The target was transcription elongation factor 1 homolog from rice (Oryza sativa subsp. japonica). Its site consisted of a helical stretch, where acidic side chains lay among nonpolar ones, together with neighbouring loops.

Target sequence: MGKRKSAAKPPPKKRMDKLDTVFSCPFCNHGSSVECRIDMKNLIGEASCRICQENFSTTVNALTEPIDIYSEWIDECERVNNVEDDDGA

The starting design was a helical minibinder of 91 residues: SLFRRLVRRQRRRVRRYERYFPPRILRFLLLLIRILERAESIRHMRFYVNLARILVDFIRYYLRRNGVPDEEAAENEAALAALEAEAAANQ

All structures were computed, and every verdict on binding came from a prediction rather than a measurement.

At the start, the binder's second helix ran along the target helix, from binder Arg24 near target Asp68 to binder Arg38 near target Glu78. Its third helix contacted nonpolar target residues such as Phe23, Pro26 and Ile74. Each mutant of the binder was made from, and compared with, the incumbent, meaning the best design so far.

## Mutant 1: F47W

F47W, in the third helix, was predicted to improve binding. Phenylalanine had rested against target Pro26, Cys77 and Glu78. Tryptophan also reached target Phe27 and Ile74 and formed a hydrogen bond to Glu78, which binder Tyr48 now engaged too. The larger ring, with its NH donor, probably spanned the target's loop and helix more fully. This mutant became the incumbent.

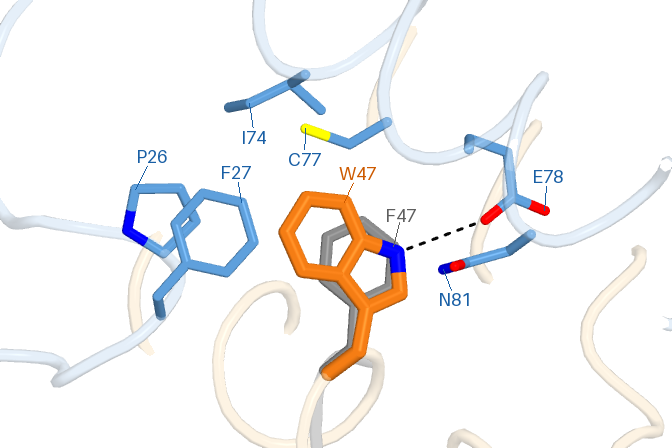
F47W, with the old side chain gray, the new one orange, and target residues including Pro26, Phe27, Ile74 and Glu78 blue. Only one of the repeated predictions is pictured each time, with dashes for its possible hydrogen bonds; some don't hold up in repeat predictions, and the text doesn't count them.

## Mutant 2: R65Q

R65Q, further along the third helix, was expected to hurt badly. Arginine had formed a salt bridge with target Asp20, whereas glutamine touched target Met16 and hydrogen-bonded to the backbone of target Lys14. These neutral contacts apparently could not replace the charge pair, and arginine stayed.

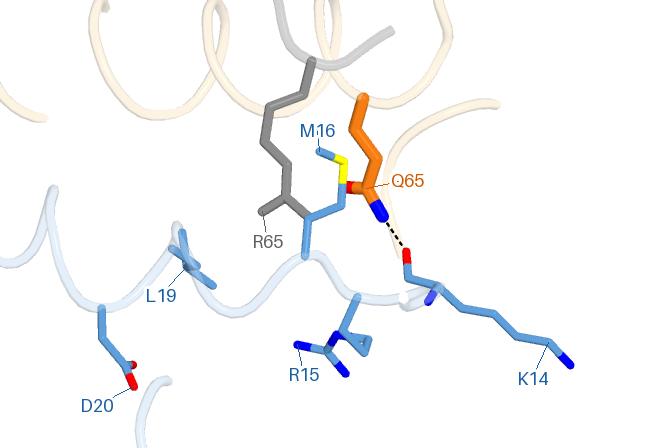
R65Q beside target Lys14, Met16 and Asp20.

## Mutant 3: L32I

With L32I in the second helix, the design underperformed slightly in silico. Both isomers lay against target Ile74, and the mutant even added contacts elsewhere, so the contacts did not explain the small setback. Leucine was retained.

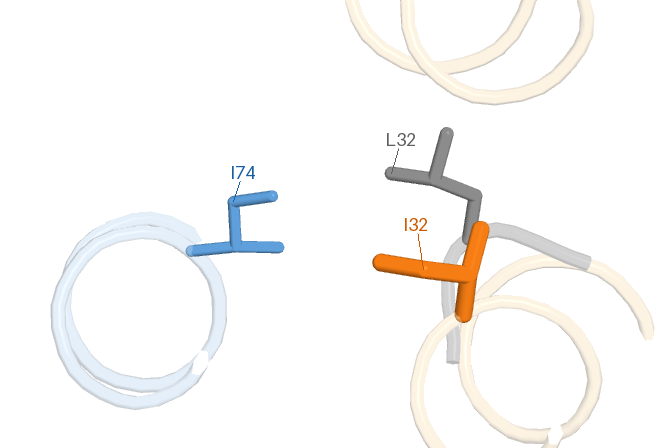
L32I next to target Ile74.

## Mutant 4: I35R

I35R, also in the second helix, was predicted to impair binding. Isoleucine had leaned on target Glu78, and arginine kept that contact while forming salt bridges to target Asp75 and Glu78. However, binder Arg24, Leu31 and Leu32 lost their packing against target Ile67, Ser71 and Ile74, respectively. The charge pairs may have come at the cost of the whole helix's fit, and the mutation was dropped.

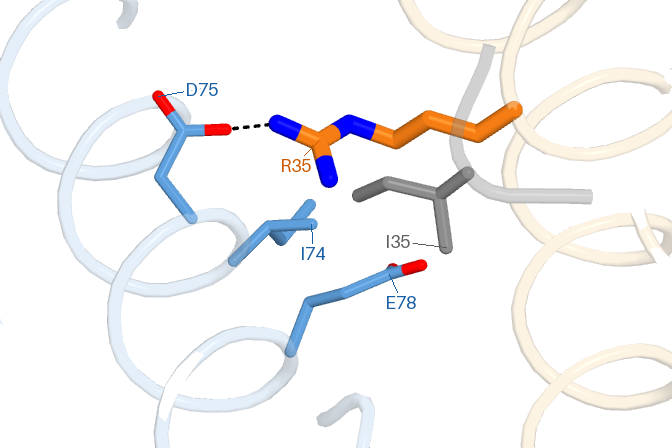
I35R with target Ile74, Asp75 and Glu78.

## Mutant 5: R24I

The second-helix mutant R24I underperformed severely in silico. Arginine had paired with target Glu65 and Asp68, lain against target Ile67 and hydrogen-bonded to the backbone of target Leu63. With isoleucine, no reliable bound arrangement emerged. A short nonpolar side chain offers neither charge nor a hydrogen-bond donor, so an anchor had probably been removed.

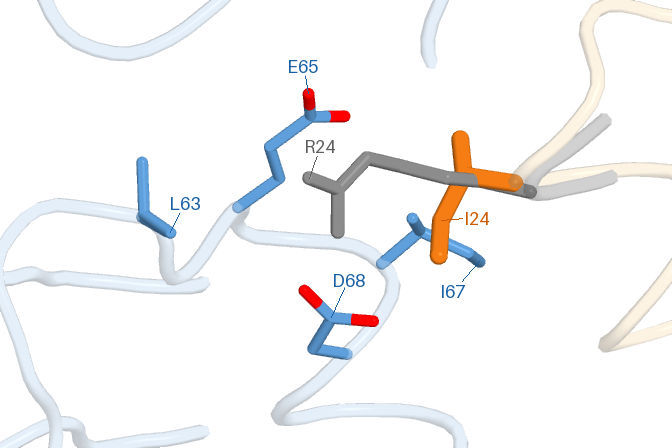
R24I among target Leu63, Glu65, Ile67 and Asp68.

## Mutant 6: F28N, R43S, I54S, Y62P

Together, F28N, R43S, I54S and Y62P were expected to hurt greatly, and the complex could not be modelled with confidence. In the incumbent, Phe28 had covered target Ile67, Tyr70, Ser71 and Ile74. Binder Arg43, Ile54 and Tyr62 had contacted target Asp85, Pro26 and Asp20, respectively. Lost nonpolar surface and a helix-disrupting proline were plausible causes, but no single mutation could be blamed.

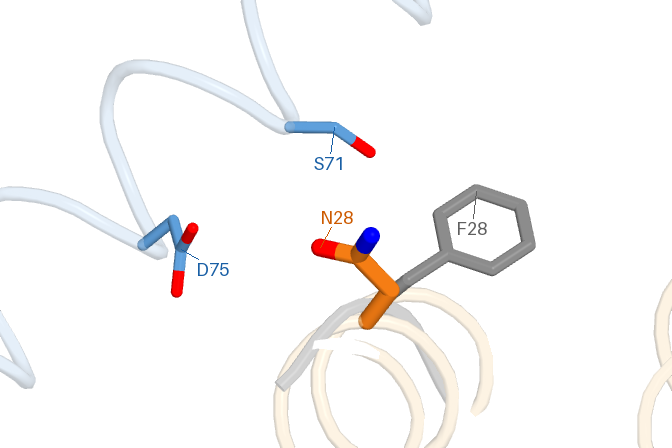
F28N near target Ser71 and Asp75, with the old binder laid onto the new pose.

## Mutant 7: L31K

L31K, in the second helix, left predicted binding essentially unchanged. Leucine had touched target Ser71 and Asp75, while lysine formed a salt bridge with the latter. Elsewhere, binder Arg43 and His44 lost their links to target Asp85. Gains and losses may have cancelled, and the incumbent stood.

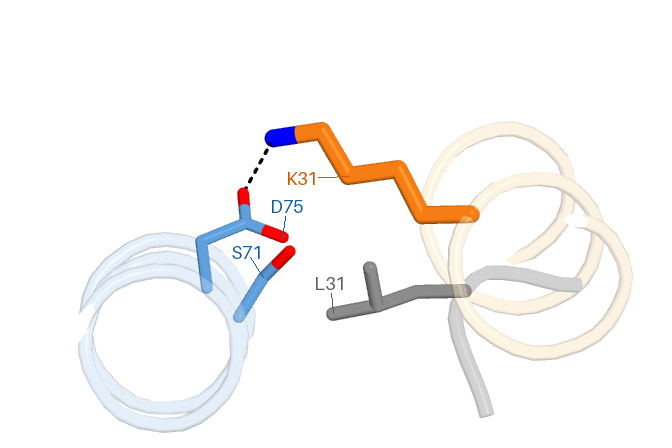
L31K beside target Ser71 and Asp75.

## Mutant 8: I35D

The I35D mutant underperformed in silico. Aspartate put a negative charge close to target Asp75 and Glu78, and the second helix lost the same packing as with I35R. Repulsion may have contributed, but since both charges fared poorly, the simpler inference was that this position favored a nonpolar side chain.

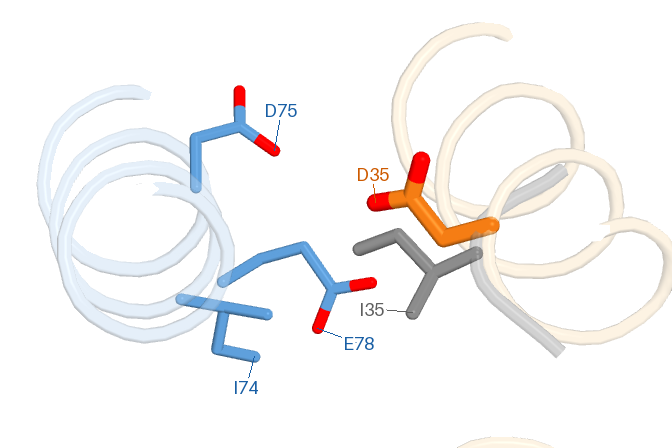
I35D with target Ile74, Asp75 and Glu78.

## Mutant 9: E40R

E40R, in the loop between the second and third helices, was expected to help. Neither side chain made lasting contact with the target, and the only gain was distant, between binder Tyr61 and target Met16. A more positive loop may have suited the acidic site at long range, though direct contacts offered little explanation. E40R joined F47W in the incumbent.

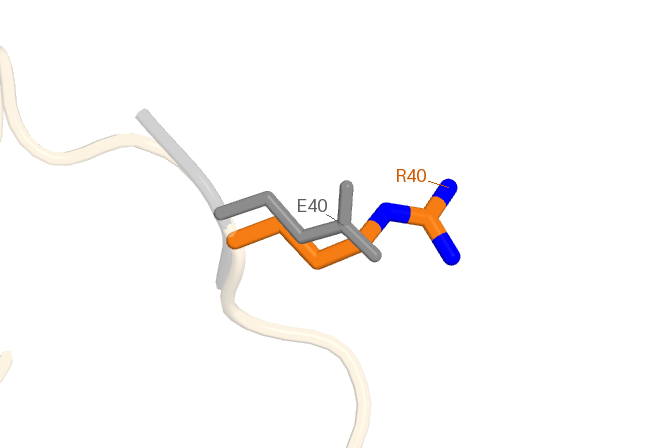
E40R, with no target residue close enough to be drawn.

## Mutant 10: L6F, R46M, W47F, E72D

The combination of L6F, R46M, W47F and E72D roughly matched the incumbent in silico and was not kept. Of these positions, only 47 steadily touched the target, and phenylalanine there gave up target Phe27, Ile74 and Glu78. Binder Arg38 gained a salt bridge to target Glu78. Because tryptophan alone had been favorable, the other mutations may have offset its removal.

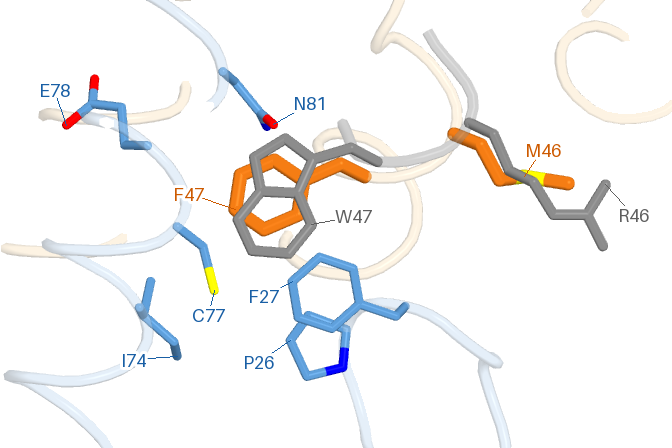
W47F and R46M, with target residues including Pro26, Phe27 and Glu78.

## Mutant 11: W47Q, N50S, I54W, E84H

W47Q, N50S, I54W and E84H were jointly predicted to impair binding sharply, leaving no dependable placement on the target. Binder Trp47, Asn50 and Ile54 had all gathered around target Pro26, whereas binder Glu84, in the fourth helix, had only grazed target Asn29. Remodelling the third helix's contact face probably spoiled its fit, although the individual effects could not be separated.

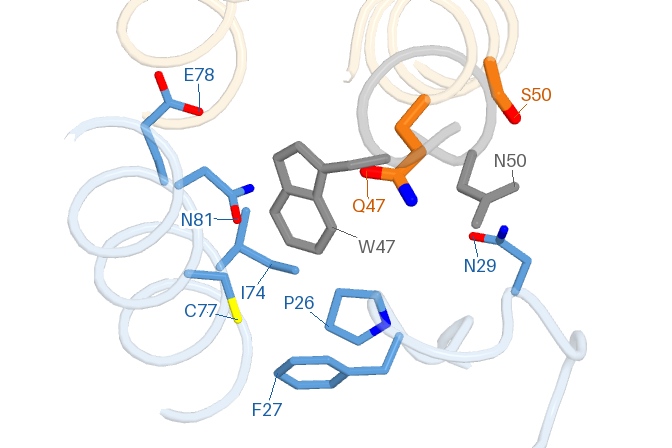
W47Q and N50S near target Pro26, Phe27, Asn29 and Glu78.

## Mutant 12: R24K

On its own, R24K was expected to hurt. Lysine preserved the hydrogen bond to the backbone of target Leu63, the surrounding packing and the salt bridge to target Asp68, but not the bridge to target Glu65. Arginine's broader charged group probably reached across these acids more easily, and it stayed in the incumbent.

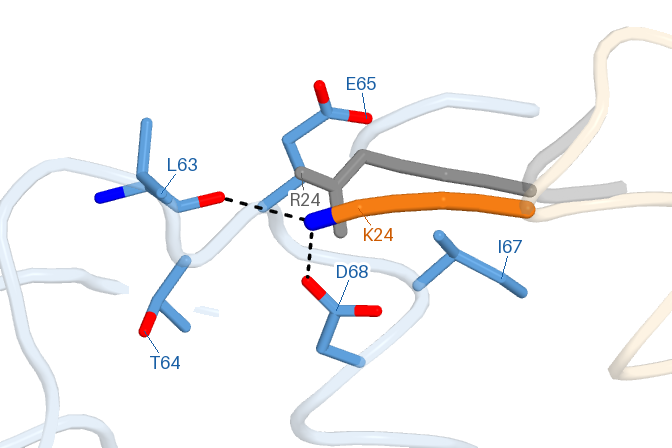
R24K among target Leu63, Glu65, Ile67 and Asp68.

## Mutant 13: I25Y

Introducing I25Y into the second helix was predicted to impair binding. Tyrosine kept isoleucine's contact with target Ile67, reached target Met16 and hydrogen-bonded to target Asp20. Meanwhile, binder Phe58 lost its hold on target Phe23 and Ile67. The bulkier residue seemed to win its contacts by displacing a useful neighbour, and it was not adopted.

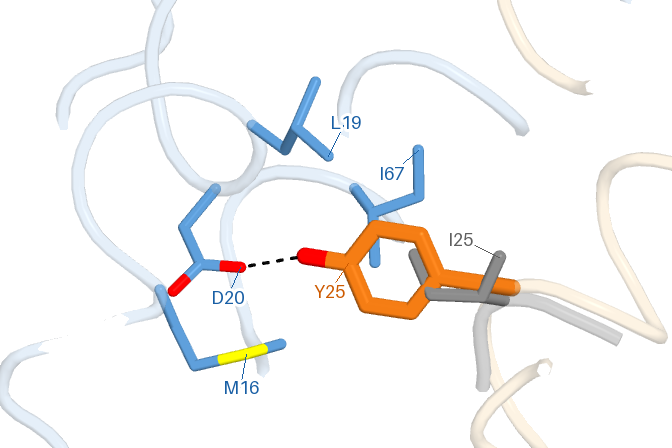
I25Y with target Met16, Leu19, Asp20 and Ile67.

## Mutant 14: L6F, R24K, L30N, I42E

The mutant carrying L6F, R24K, L30N and I42E outperformed the incumbent in silico. Binder positions 6, 30 and 42 had no persistent target contact before or after, and Lys24 again lacked the bridge to target Glu65. Around target Glu78, binder Arg38 gained a salt bridge, Trp47 exchanged its hydrogen bond for packing, and Tyr48 let go.

Since R24K alone had been unfavorable, the benefit presumably depended on one or more of its companions, but the contacts did not reveal which. All four mutations were carried forward.

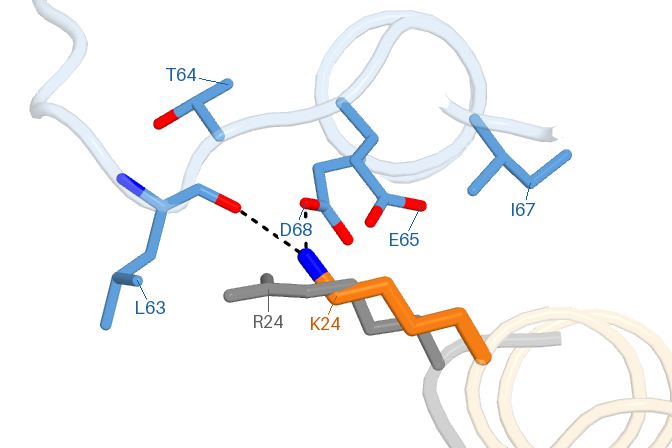
R24K beside target Leu63, Thr64, Glu65, Ile67 and Asp68.

## Mutant 15: I35K, H44Y, R53Q, I54S

Combining I35K, H44Y, R53Q and I54S was expected to hurt substantially. Binder Lys35 formed salt bridges with target Asp75 and Glu78, and binder Tyr44 hydrogen-bonded to target Glu84 in place of Asn81 and Asp85. Position 53 lost only a marginal contact, but serine at 54 gave up isoleucine's packing on target Ser24 and Pro26. The new charge pairs apparently could not compensate, though the cause was not isolated.

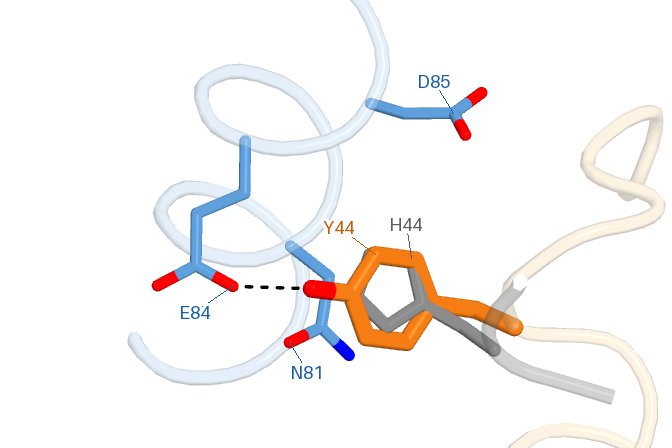
H44Y with target Asn81, Glu84 and Asp85.

## Mutant 16: H44N

The single loop mutation H44N was predicted to impair binding severely. Histidine had rested on target Asn81 and hydrogen-bonded to its backbone and to target Asp85, whereas asparagine merely brushed Asn81. Binder Ser41 and Arg43 also lost their hydrogen bonds to the target. The ring's reach and shape probably helped seat the entire loop, and histidine remained.

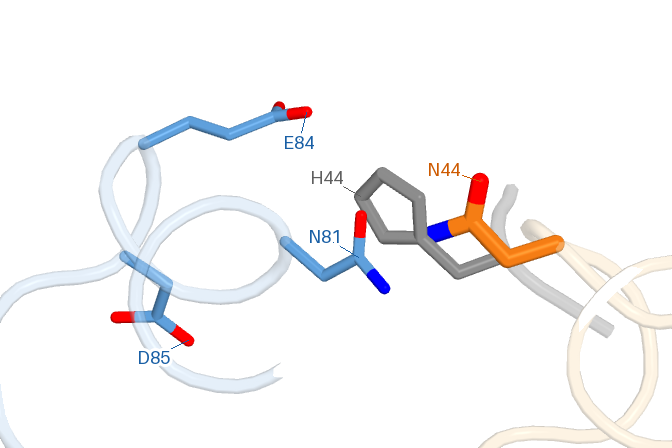
H44N with target Asn81, Glu84 and Asp85.

## Mutant 17: K24R, N30L, W47F, E71P

With K24R, N30L, W47F and E71P, the design underperformed in silico. Binder Arg24 recovered the salt bridge to target Glu65, and positions 30 and 71 still made no regular contact. Binder Phe47 kept only target Cys77 and Glu78, while binder Asn50 and Ile54 stopped packing against target Pro26. Poorer coverage of that proline may have outweighed the restored bridge.

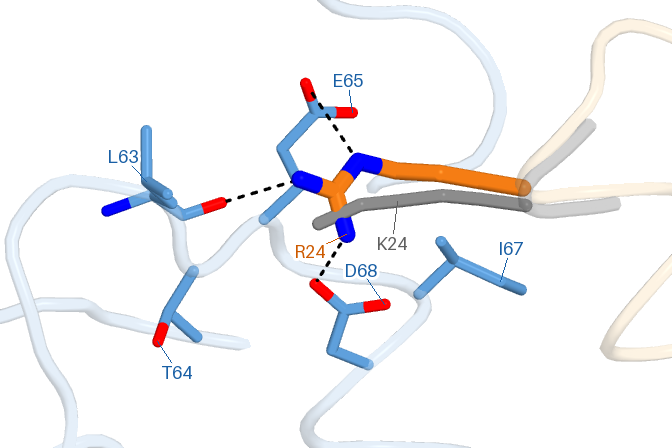
K24R among target Leu63, Glu65, Ile67 and Asp68.

## Mutant 18: R43K, H44N, W47F, R53K

As a set, R43K, H44N, W47F and R53K were expected to hurt greatly. Binder Lys43 lacked arginine's bond to the backbone of target Glu84, and binder Asn44 held target Asp85 but lost Asn81. Binder Phe47 no longer reached target Phe27 or Ile74, although binder Lys53 gained a hydrogen bond to target Asn29. H44N had been very costly alone, so it could have accounted for much of the decline.

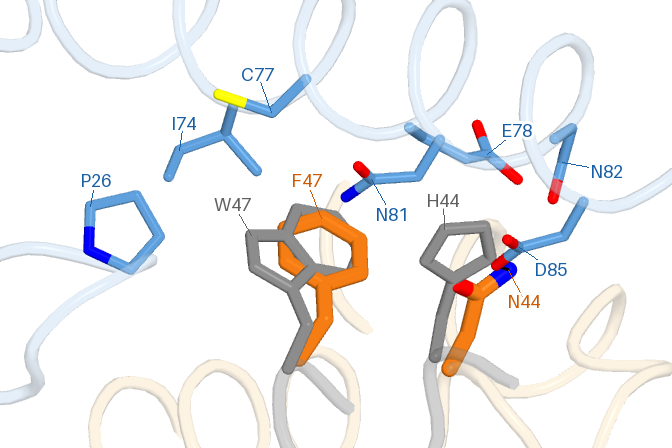
W47F and H44N near target Pro26, Glu78, Asn81 and Asp85.

## Mutant 19: E18R, L31K, E42S, W47F

E18R, L31K, E42S and W47F together were predicted to impair binding. Binder positions 18 and 42 formed no stable contacts, while Lys31 gained a hydrogen bond to target Ser71 and a salt bridge to target Asp75. As in mutant 17, binder residues 47, 50 and 54 all lost their packing on target Pro26, a plausible but unproven cause. The incumbent was kept.

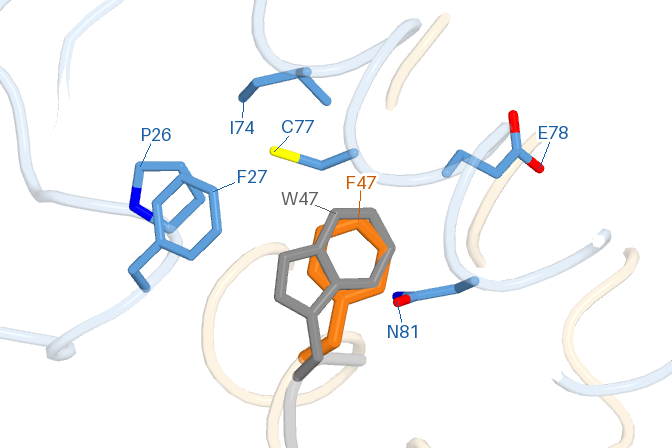
W47F with target Pro26, Phe27, Ile74, Cys77 and Glu78.

## The final design

The overall best was mutant 14, which carried L6F, R24K, L30N, E40R, I42E and F47W. It far outperformed the starting design in silico, and its interface was modelled with confidence.

Final sequence: SLFRRFVRRQRRRVRRYERYFPPKILRFLNLLIRILERARSERHMRWYVNLARILVDFIRYYLRRNGVPDEEAAENEAALAALEAEAAANQ

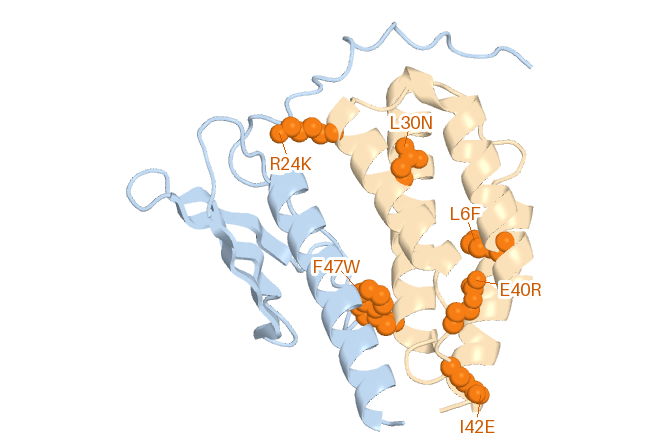
The final complex, with the target pale blue, the binder pale orange and side chains that differ from the start as orange spheres.

## What the predictions favored

The predictions favored a nonpolar centre with polar anchors around it. Binder Ile25, Phe28, Leu32, Leu51 and Phe58 covered the surface around target Ile67 and Ile74, while binder Trp47, Asn50 and Ile54 enclosed target Pro26. Tryptophan was preferred to phenylalanine at 47, although one combination tolerated the smaller ring.

Among the binder's anchors, position 24 called for a long, positive side chain facing target Asp68. Arginine won the direct comparison, even though the final design carried lysine. Histidine was favored at 44, against target Asn81 and Asp85, and arginine over glutamine at 65. Arginine was also preferred to glutamate at 40, without steady target contact.

The changes to avoid, according to these predictions, were a charge of either sign at 35, tyrosine at 25, isoleucine at 24, asparagine at 44, and combinations that made central nonpolar residues polar. Despite the site's acidity, a new salt bridge was not expected to help when it cost the binder its existing packing.